# Nanobody substitutions against a bacterial P-II family protein

The target is a bacterial nitrogen regulatory protein of the P-II family.

Target sequence: MTLPKHPRTLLVIIAEAALEKSLARDVRRLGAHGYTVYDVRGAGHSGIREGSWEADRSIEMKVICEAEVADRIAAHVLAEYGANFGLSLFFAAVDVLRPGKY

Starting nanobody, numbered sequentially rather than by an antibody scheme: QVQLVESGGGLVQPGGSLRLSCAASRSISDAVLLGWYRQAPGKERESVASHFTGGFLFYADSVKGRFTISRDNAKNTVYLQMNSLKPEDTAVYYCTTLLRGSTPFSWGQGTQVTVSS

Modelled complex:
Amino acid sequence: MTLPKHPRTLLVIIAEAALEKSLARDVRRLGAHGYTVYDVRGAGHSGIREGSWEADRSIEMKVICEAEVADRIAAHVLAEYGANFGLSLFFAAVDVLRPGKY
Amino acid sequence: QVQLVESGGGLVQPGGSLRLSCAASRSISDAVLLGWYRQAPGKERESVASHFTGGFLFYADSVKGRFTISRDNAKNTVYLQMNSLKPEDTAVYYCTTLLRGSTPFSWGQGTQVTVSS
């Protein structure tokens, strides 16, 4: 038995919590149908404390969308916030069962 | 590497219009993002308008309906038409691009726009 799977892109954005409201607005305006956000803690290599990104609260936002939409979001987020804020982005290929939702 | 040169800034009265231009040193036909950003004194740089691959357009709420981004690939130039200018639009405006196959964003040096009586 095979479930009907449809490929989509998962974009993950790890950022300072202060950016949550802006990121949520940006992803929706750039074509995402929705997102999930939660608080995270972590550390980079080599004394990351310099970024204070973890002691100062960080979030992880997940967006599942078409690849073109994920690319727009990533490009925009890097251009808008990348110079002045702690920020990490990465992509994963995923399958969804309800393609109209993503 | 792409060099970007902004022009068209200046002093204008509230309600006035300006057209900014951004000349690129090489083709912009394959741009992933062509954008205008601005920074007012004491504030973070913010997106104003962006033209993405495929023709998708993004405008900040504060400028939607008043500003229009456009491009002329033959001239390797990006434009920002700014109408109904307000004092809140006072800032240095920067052009940026991310070209397909290029590594970092390229940014211009900025052009000052001042909206004042």
């Amino acid at each position: 038995m095979t479930l009907p799977k449809h490929p989509r892109t998962l974009l993950v954005i790890i950022a300072e919590a202060a950016l949550e409201k802006s990121l949520a607005r940006d992803v929706r305006r750039l074509g995402a149908h929705g997102y999930t956000v939660y608080d995270v803690r972590g550390a980079g290599h080599s004394g990351i404390r310099e970024g204070s990104w973890e002691a100062d609260r960080s979030i992880e936002m997940k967006v599942i969308c078409e690849a073109e939409v994920a690319d727009r979001i990533a490009a925009h987020v890097l251009a808008e916030y990348g110079a002045n804020f702690g920020l990490s982005l990465f992509f994963a290929a995923v399958d969804v069962l309800r393609p109209g939702k993503y | 590497q792409v060099q970007l040169v902004e022009s068209g800034g200046g002093l204008v009265q509230p309600g006035g219009s300006l057209r900014l231009s951004c000349a690129a040193s090489r083709s912009i036909s394959d741009a992933v993002l062509l954008g205008w950003y601005r920074q007012a004194p004491g504030k973070e740089r913010e997106s104003v308008a962006s033209h993405f691959t495929g023709g998708f357009l993004f405008y900040a709420d504060s400028v939607k309906g008043r500003f229009t981004i456009s491009r002329d690939n033959a001239k390797n130039t990006v434009y920002l038409q700014m109408n109904s200018l307000k004092p809140e639009d006072t800032a240095v405006y920067y052009c940026t691009t991310l070209l397909r196959g290029s590594t970092p964003f390229s940014w211009g040096q900025g052009t000052q726009v001042t909206v004042s009586s």

All structures and outcomes here come from a structural model, so they are plausible predictions that no measurement has verified.

## Trial 1: F58D

The binder's F58, in CDR2, rests against target R29, L30 and H76. With F58D, the binder's predicted hold on the target tightens, and this variant becomes the incumbent.

D58 leaves H76 but stays against R29 and L30, and it forms a salt bridge with R29 as the binder's D61 loses its own. The arginine has changed partners, so the gain probably comes from a better-placed carboxylate.

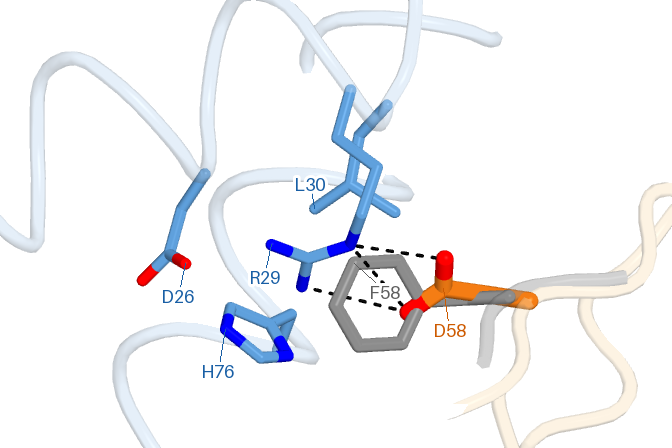
F58D beside target D26, R29, L30 and H76, with the old side chain gray, the new one orange and target residues blue. These views use one predicted model apiece and draw its polar contacts as dashes; the description keeps to bonds found in a majority of the models.

## Trial 2: F52Y and F105S

F52, in CDR2, lies against target L30, R72 and H76, while F105, in CDR3, covers target A75, L78 and A79. Together, F52Y and F105S are expected to weaken the complex, so the incumbent stays.

Y52 keeps the old contacts and adds A75, but S105 reaches only A79. Uncovering a nonpolar patch could be costly, as could bringing a hydroxyl into the interface at 52; this pair cannot separate the two.

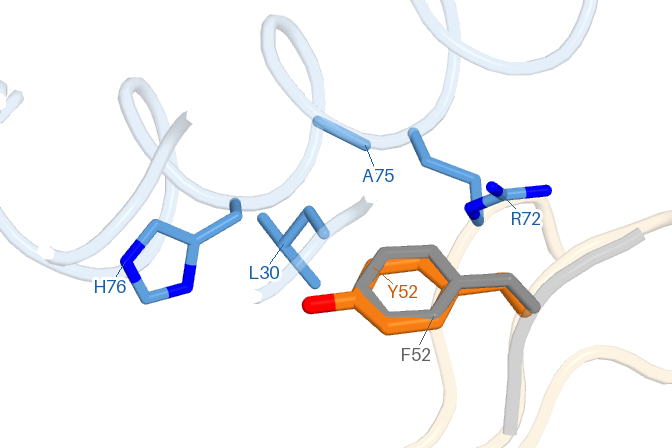
F52Y with target L30, R72, A75 and H76.

## Trial 3: F52W

Here the ring seated among target L30, R72 and H76 is enlarged to an indole. Applied to the incumbent, F52W strongly disfavors predicted binding and is dropped.

The model finds no reliable placement for the binder, so there are no new contacts to read. The site may simply be too tight for tryptophan.

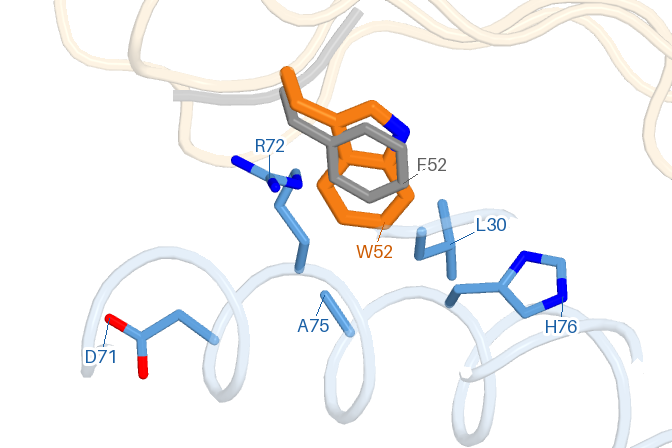
F52W with target L30, D71, R72, A75 and H76.

## Trial 4: G54K

G54, in CDR2, only grazes target E68. What G54K does to predicted binding is leave it about as it is, and the glycine stays.

K54 does lie along E68 and form a salt bridge with it. An exposed ion pair often earns little, because water competes for both charges and a flexible lysine must be held still, which may be the case here.

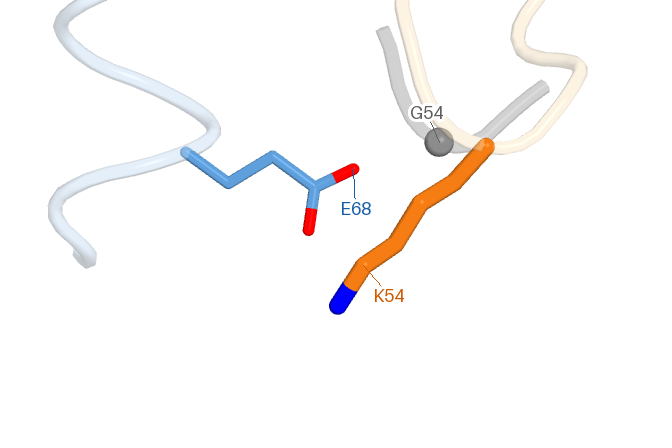
G54K with target E68.

## Trial 5: L33T and D58Y

L33, in CDR1, leans on target A75, and D58 sits by target L30 while pairing with R29. The modelled interface after L33T and D58Y is much less stable, and neither is kept.

T33 hardly reaches A75. Y58 meets L30 and H76 but leaves R29, which returns to the binder's D61, and the binder's F52 loses touch with H76. Both the thinner packing and the rearrangement around 58 could contribute.

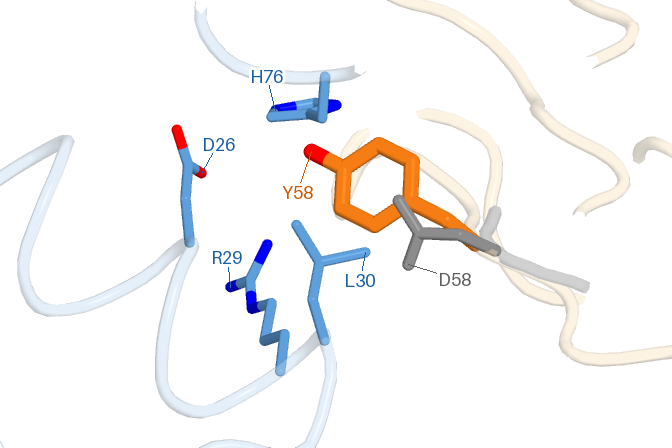
D58Y with target D26, R29, L30 and H76.

## Trial 6: F52Y and F105Y

Each phenylalanine gains a hydroxyl: F52 against target L30, R72 and H76, and F105 against target A75, L78 and A79. Assessed with both substitutions, the binder is predicted to underperform the incumbent, which stays.

Both rings keep their neighbors, and Y105 adds a hydrogen bond to the backbone of A75. The contacts alone do not explain the loss, though taking either hydroxyl out of water could carry a cost.

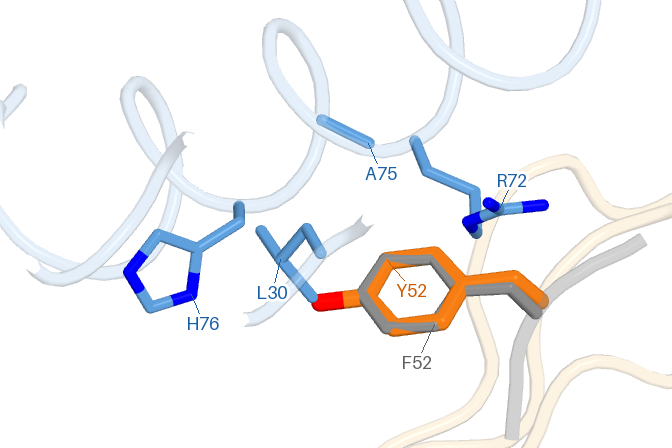
F52Y with target L30, R72, A75 and H76.

## Trial 7: F105Y

This trial changes only the ring over target A75, L78 and A79. With F105Y, the binder's computed hold loosens, and the substitution is set aside.

Y105 again keeps those contacts and hydrogen-bonds to the A75 backbone. That bond apparently does not repay the cost of a polar group on a nonpolar patch. Since F105Y is unfavorable by itself, the previous loss cannot be pinned on F52Y.

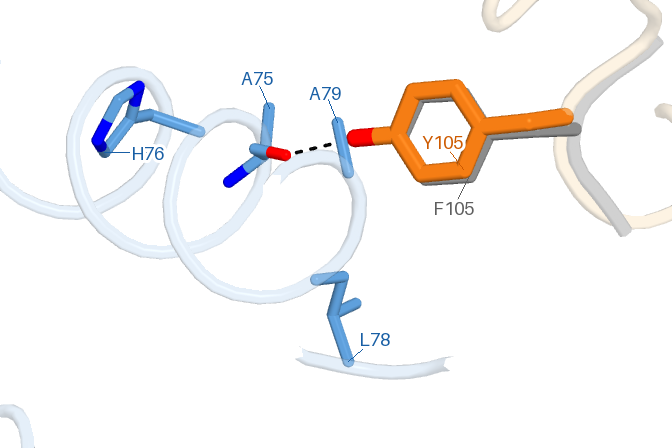
F105Y with target A75, H76, L78 and A79.

## Trial 8: F105V

The same phenylalanine, spanning target A75, L78 and A79, now becomes a small branched residue. F105V is expected to strengthen the complex, and it joins F58D in the incumbent.

V105 gives up A75 but keeps L78 and A79, and the binder's V32, in CDR1, comes into contact with target D71. Perhaps removing the ring lets the binder settle closer, while valine, unlike serine or tyrosine, keeps the contact wholly nonpolar.

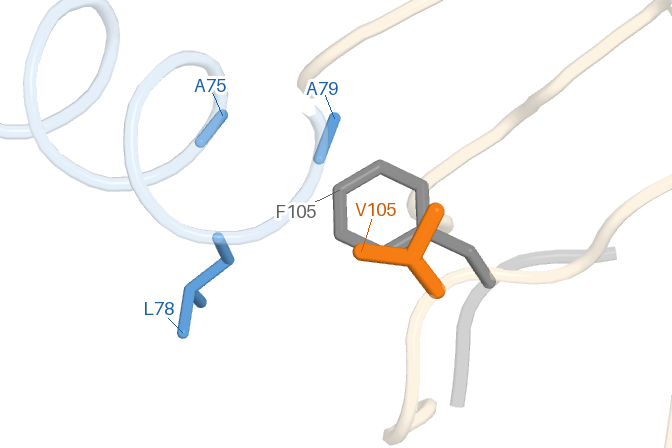
F105V with target A75, L78 and A79.

## Trial 9: F52E and F56Q

F52 and its CDR2 neighbor F56 both lie against target L30 and R72, with F52 also meeting H76. Applied to the incumbent, F52E and F56Q sharply disfavor modelled binding and are discarded.

No dependable binding geometry emerges. Glutamate might in principle pair with R72, but the two rings probably matter more as cover for L30 and the arginine's aliphatic stem. Their separate shares cannot be judged here.

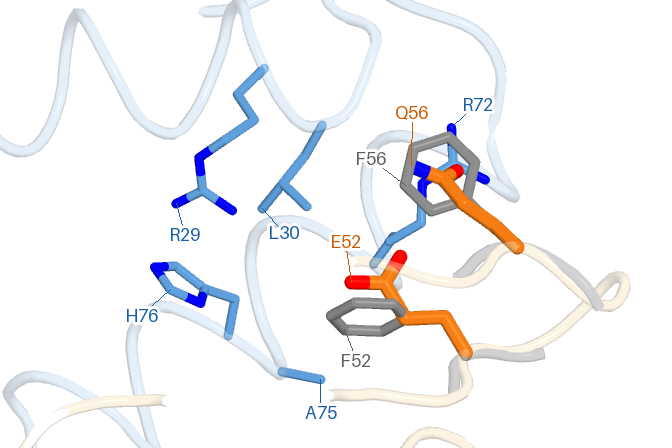
F52E and F56Q, overlaid on the earlier design's pose, with target R29, L30, R72, A75 and H76.

## Trial 10: F52V

Valine now replaces the ring that touches target L30, R72 and H76. What F52V does to predicted binding is weaken it greatly, so F52 remains.

The model again cannot place the binder with assurance. Valine and tryptophan both fare badly as single substitutions, which suggests that hydrophobicity is not enough and that this site selects for a phenyl ring's size and shape.

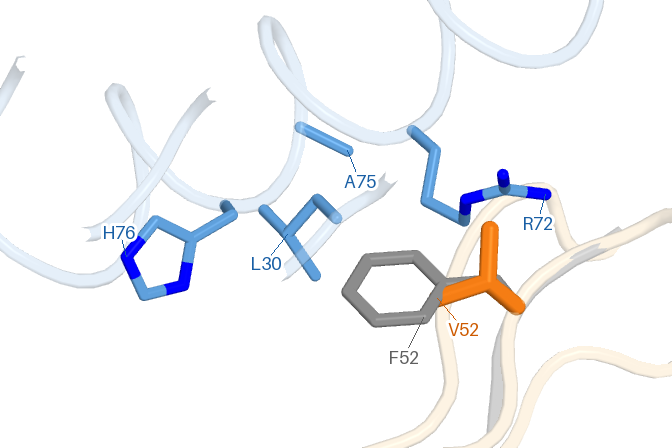
F52V, overlaid on the earlier design's pose, with target L30, R72, A75 and H76.

## Trial 11: T53S and P104R

T53, in CDR2, just brushes target E68, and P104, in CDR3, makes no lasting contact with the target. The modelled interface after T53S and P104R is plausibly more stable, and both enter the incumbent.

S53 still only brushes E68 and R104 finds no consistent partner, so the contacts do not account for the gain. Removing a proline could change how CDR3 sits, but neither substitution can be credited alone.

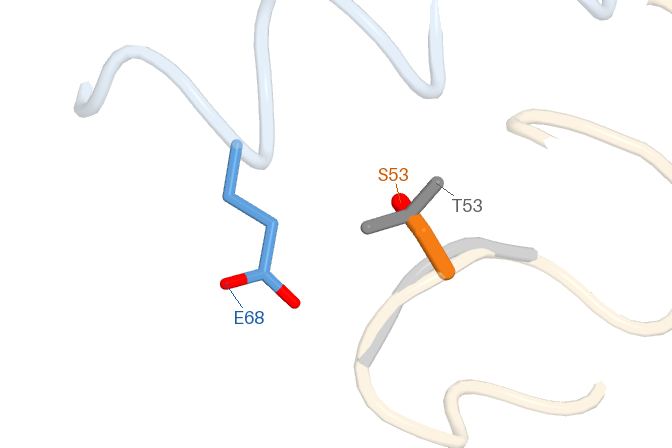
T53S with target E68.

## Trial 12: F56E and D58Q

F56 covers target L30 and R72, while D58 touches L30 and holds the salt bridge to target R29. Assessed with F56E and D58Q, the binder falls far short of the incumbent in the prediction, and both are dropped.

The model offers no trustworthy arrangement of the complex. The pair removes a hydrophobic cover and neutralizes the partner of R29, and either could be responsible. An acid at 56 apparently does not make up for them.

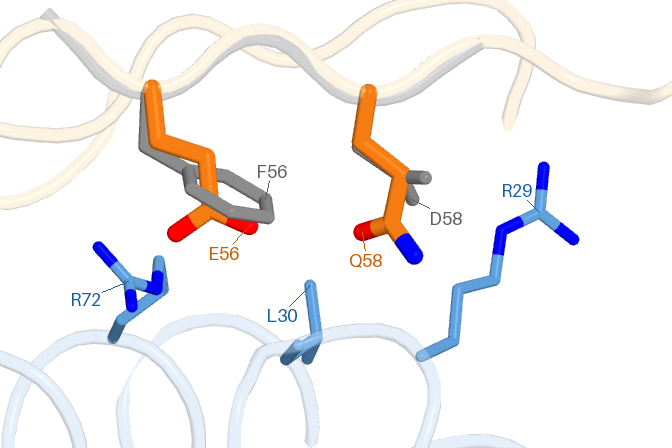
F56E and D58Q, overlaid on the earlier design's pose, with target R29, L30 and R72.

## Trial 13: D58Y and Y59Q

D58 pairs with target R29 and touches L30; the adjacent Y59 has no persistent target contact in the incumbent. With D58Y and Y59Q, the predicted hold loosens greatly, and the incumbent stands.

Y58 lies against R29 and hydrogen-bonds to it, but the salt bridge and the L30 contact are gone, and Q59 adds no contact. A neutral hydrogen bond may be a poor replacement for the ion pair, although Y59Q could also disturb the binder itself.

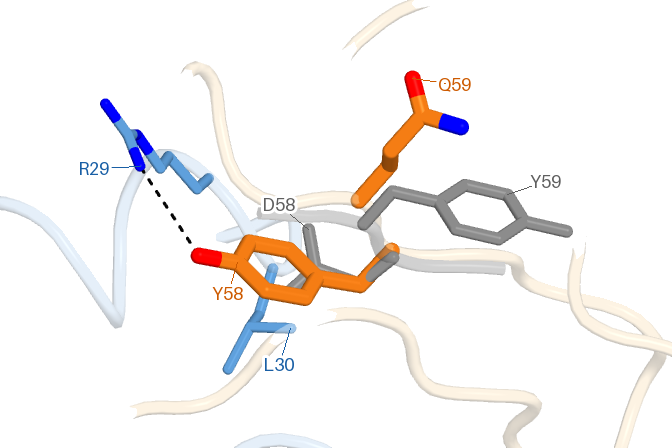
D58Y and Y59Q with target R29 and L30.

## Trial 14: F56I

The ring at 56, which spans target L30 and R72, becomes an aliphatic side chain. F56I is expected to weaken the complex and is not carried forward.

I56 keeps R72 but no longer reaches L30. Isoleucine seems hydrophobic enough to preserve part of the interaction, yet lacks the length and flat face to cover both residues.

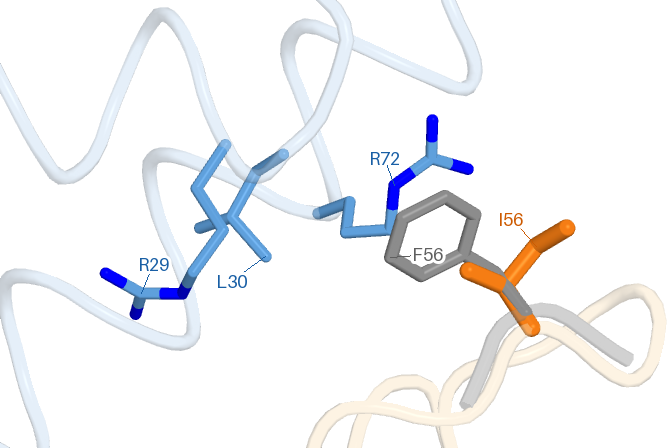
F56I with target R29, L30 and R72.

## Trial 15: S102E

S102, in CDR3, has no regular contact with the target. Applied to the incumbent, S102E is roughly neutral for computed binding, and the serine is retained.

E102 finds no partner either, so the added charge presumably stays in solvent.

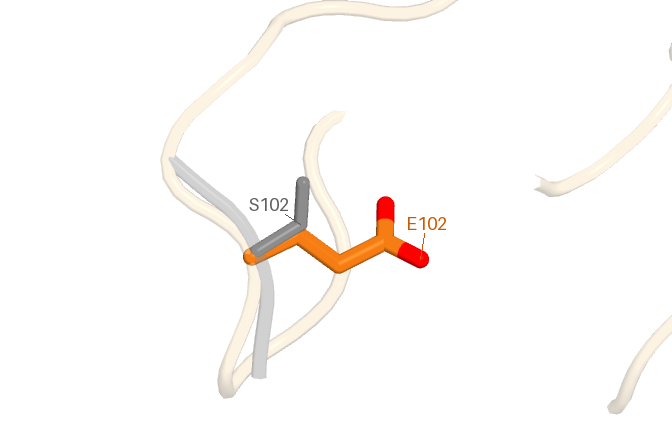
S102E, with no target residue near enough to be drawn.

## Trial 16: L99R

L99 is another CDR3 residue that does not consistently touch the target. What L99R does to predicted binding is leave it essentially unchanged, so the incumbent keeps its leucine.

R99 also stays clear of the target, which is probably why so large a chemical change matters so little.

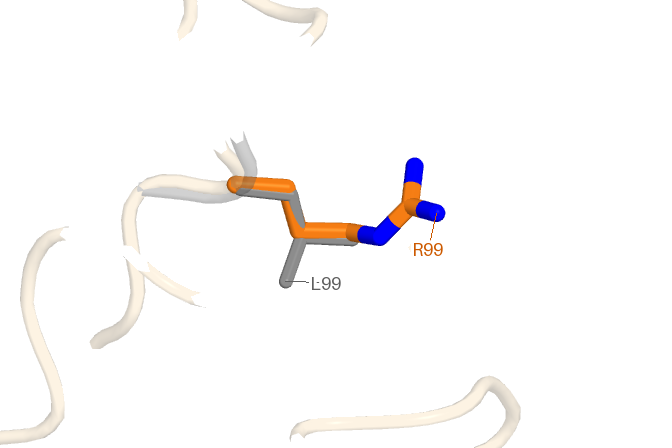
L99R, with no target residue near enough to be drawn.

## Trial 17: F56D

Aspartate takes the place of the ring lying over target L30 and R72. The modelled interface after F56D is far less stable, and F56 stays.

The binder no longer has a well-defined position on the target. This single substitution shows that losing F56 can be enough to cause that. Nearness to an arginine is evidently a poor reason to install an acid where the existing side chain provides nonpolar packing.

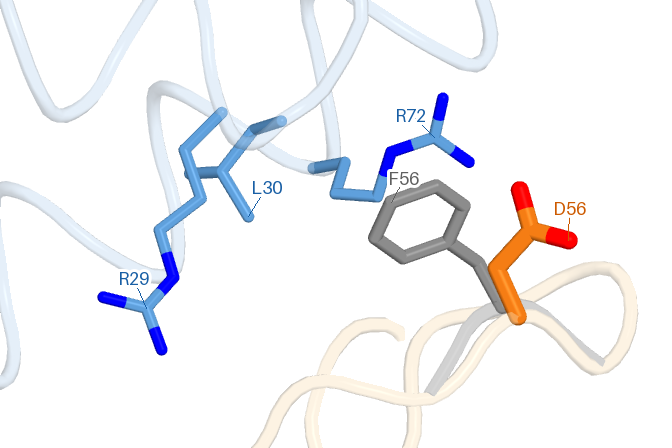
F56D, overlaid on the earlier design's pose, with target R29, L30 and R72.

## Trial 18: S53Q

S53 makes only glancing contact with target E68. Assessed with S53Q, the binder is predicted to perform much like the incumbent, which is kept.

The longer glutamine still just skims E68, suggesting that this position is too peripheral for extra reach to help.

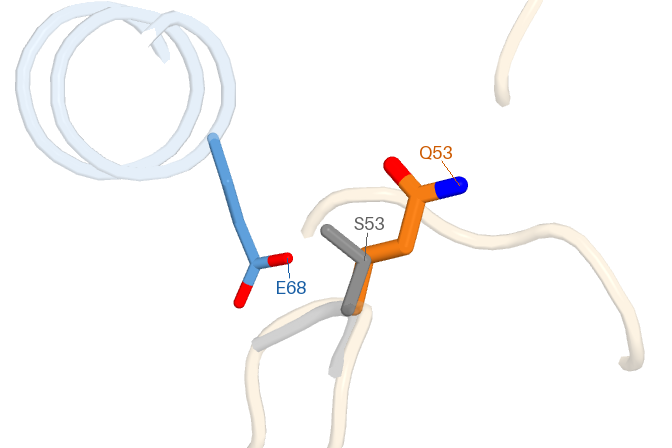
S53Q with target E68.

## The resulting design

The best design carries T53S, F58D, P104R and F105V. It is predicted to bind far better than the starting nanobody, though the modelled interface is only moderately certain.

Final sequence: QVQLVESGGGLVQPGGSLRLSCAASRSISDAVLLGWYRQAPGKERESVASHFSGGFLDYADSVKGRFTISRDNAKNTVYLQMNSLKPEDTAVYYCTTLLRGSTRVSWGQGTQVTVSS

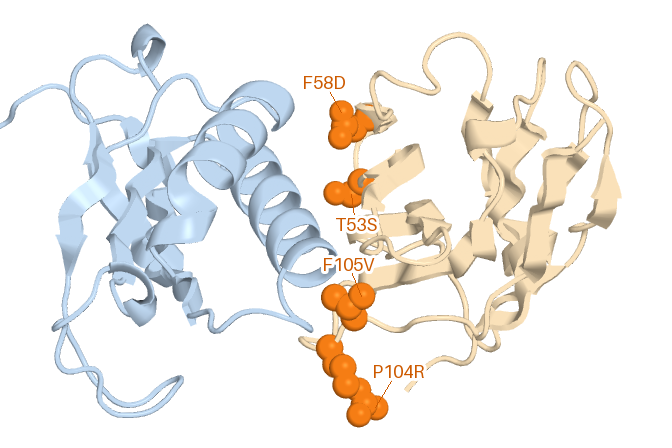
The whole final complex, with the target pale blue, the binder pale orange and side chains that differ from the start shown as orange spheres.

## What this target wants from a binder

The predictions favor a largely nonpolar fit to a helical surface, supported by well-placed charges. Binder F52 and F56 cover target L30 and R72, with F52 also meeting H76, and phenylalanine is preferred at both. Target R29 appears best served by aspartate at binder position 58.

Target L78 and A79 favor a compact hydrophobe, valine, at binder position 105. Nearby, binder L33 and L98 rest on target A75, and Y37 and W107 on A79. Binder Y37 also hydrogen-bonds to target E80, while V32 touches target D71 and R100 forms a salt bridge with it. None of these supporting residues is tested alone. S53 and R104 are favored as a pair, for reasons the contacts do not reveal.

The predictions argue against tryptophan or valine at binder position 52, aliphatic or acidic replacements at 56, tyrosine at 105, and giving up the acid at 58, although every move away from D58 comes with a second substitution. They show little to gain from reaching for target E68 or adding charge at binder positions 99 and 102. A new hydrogen bond or salt bridge does not by itself improve predicted binding here, so the nonpolar fit should be preserved first.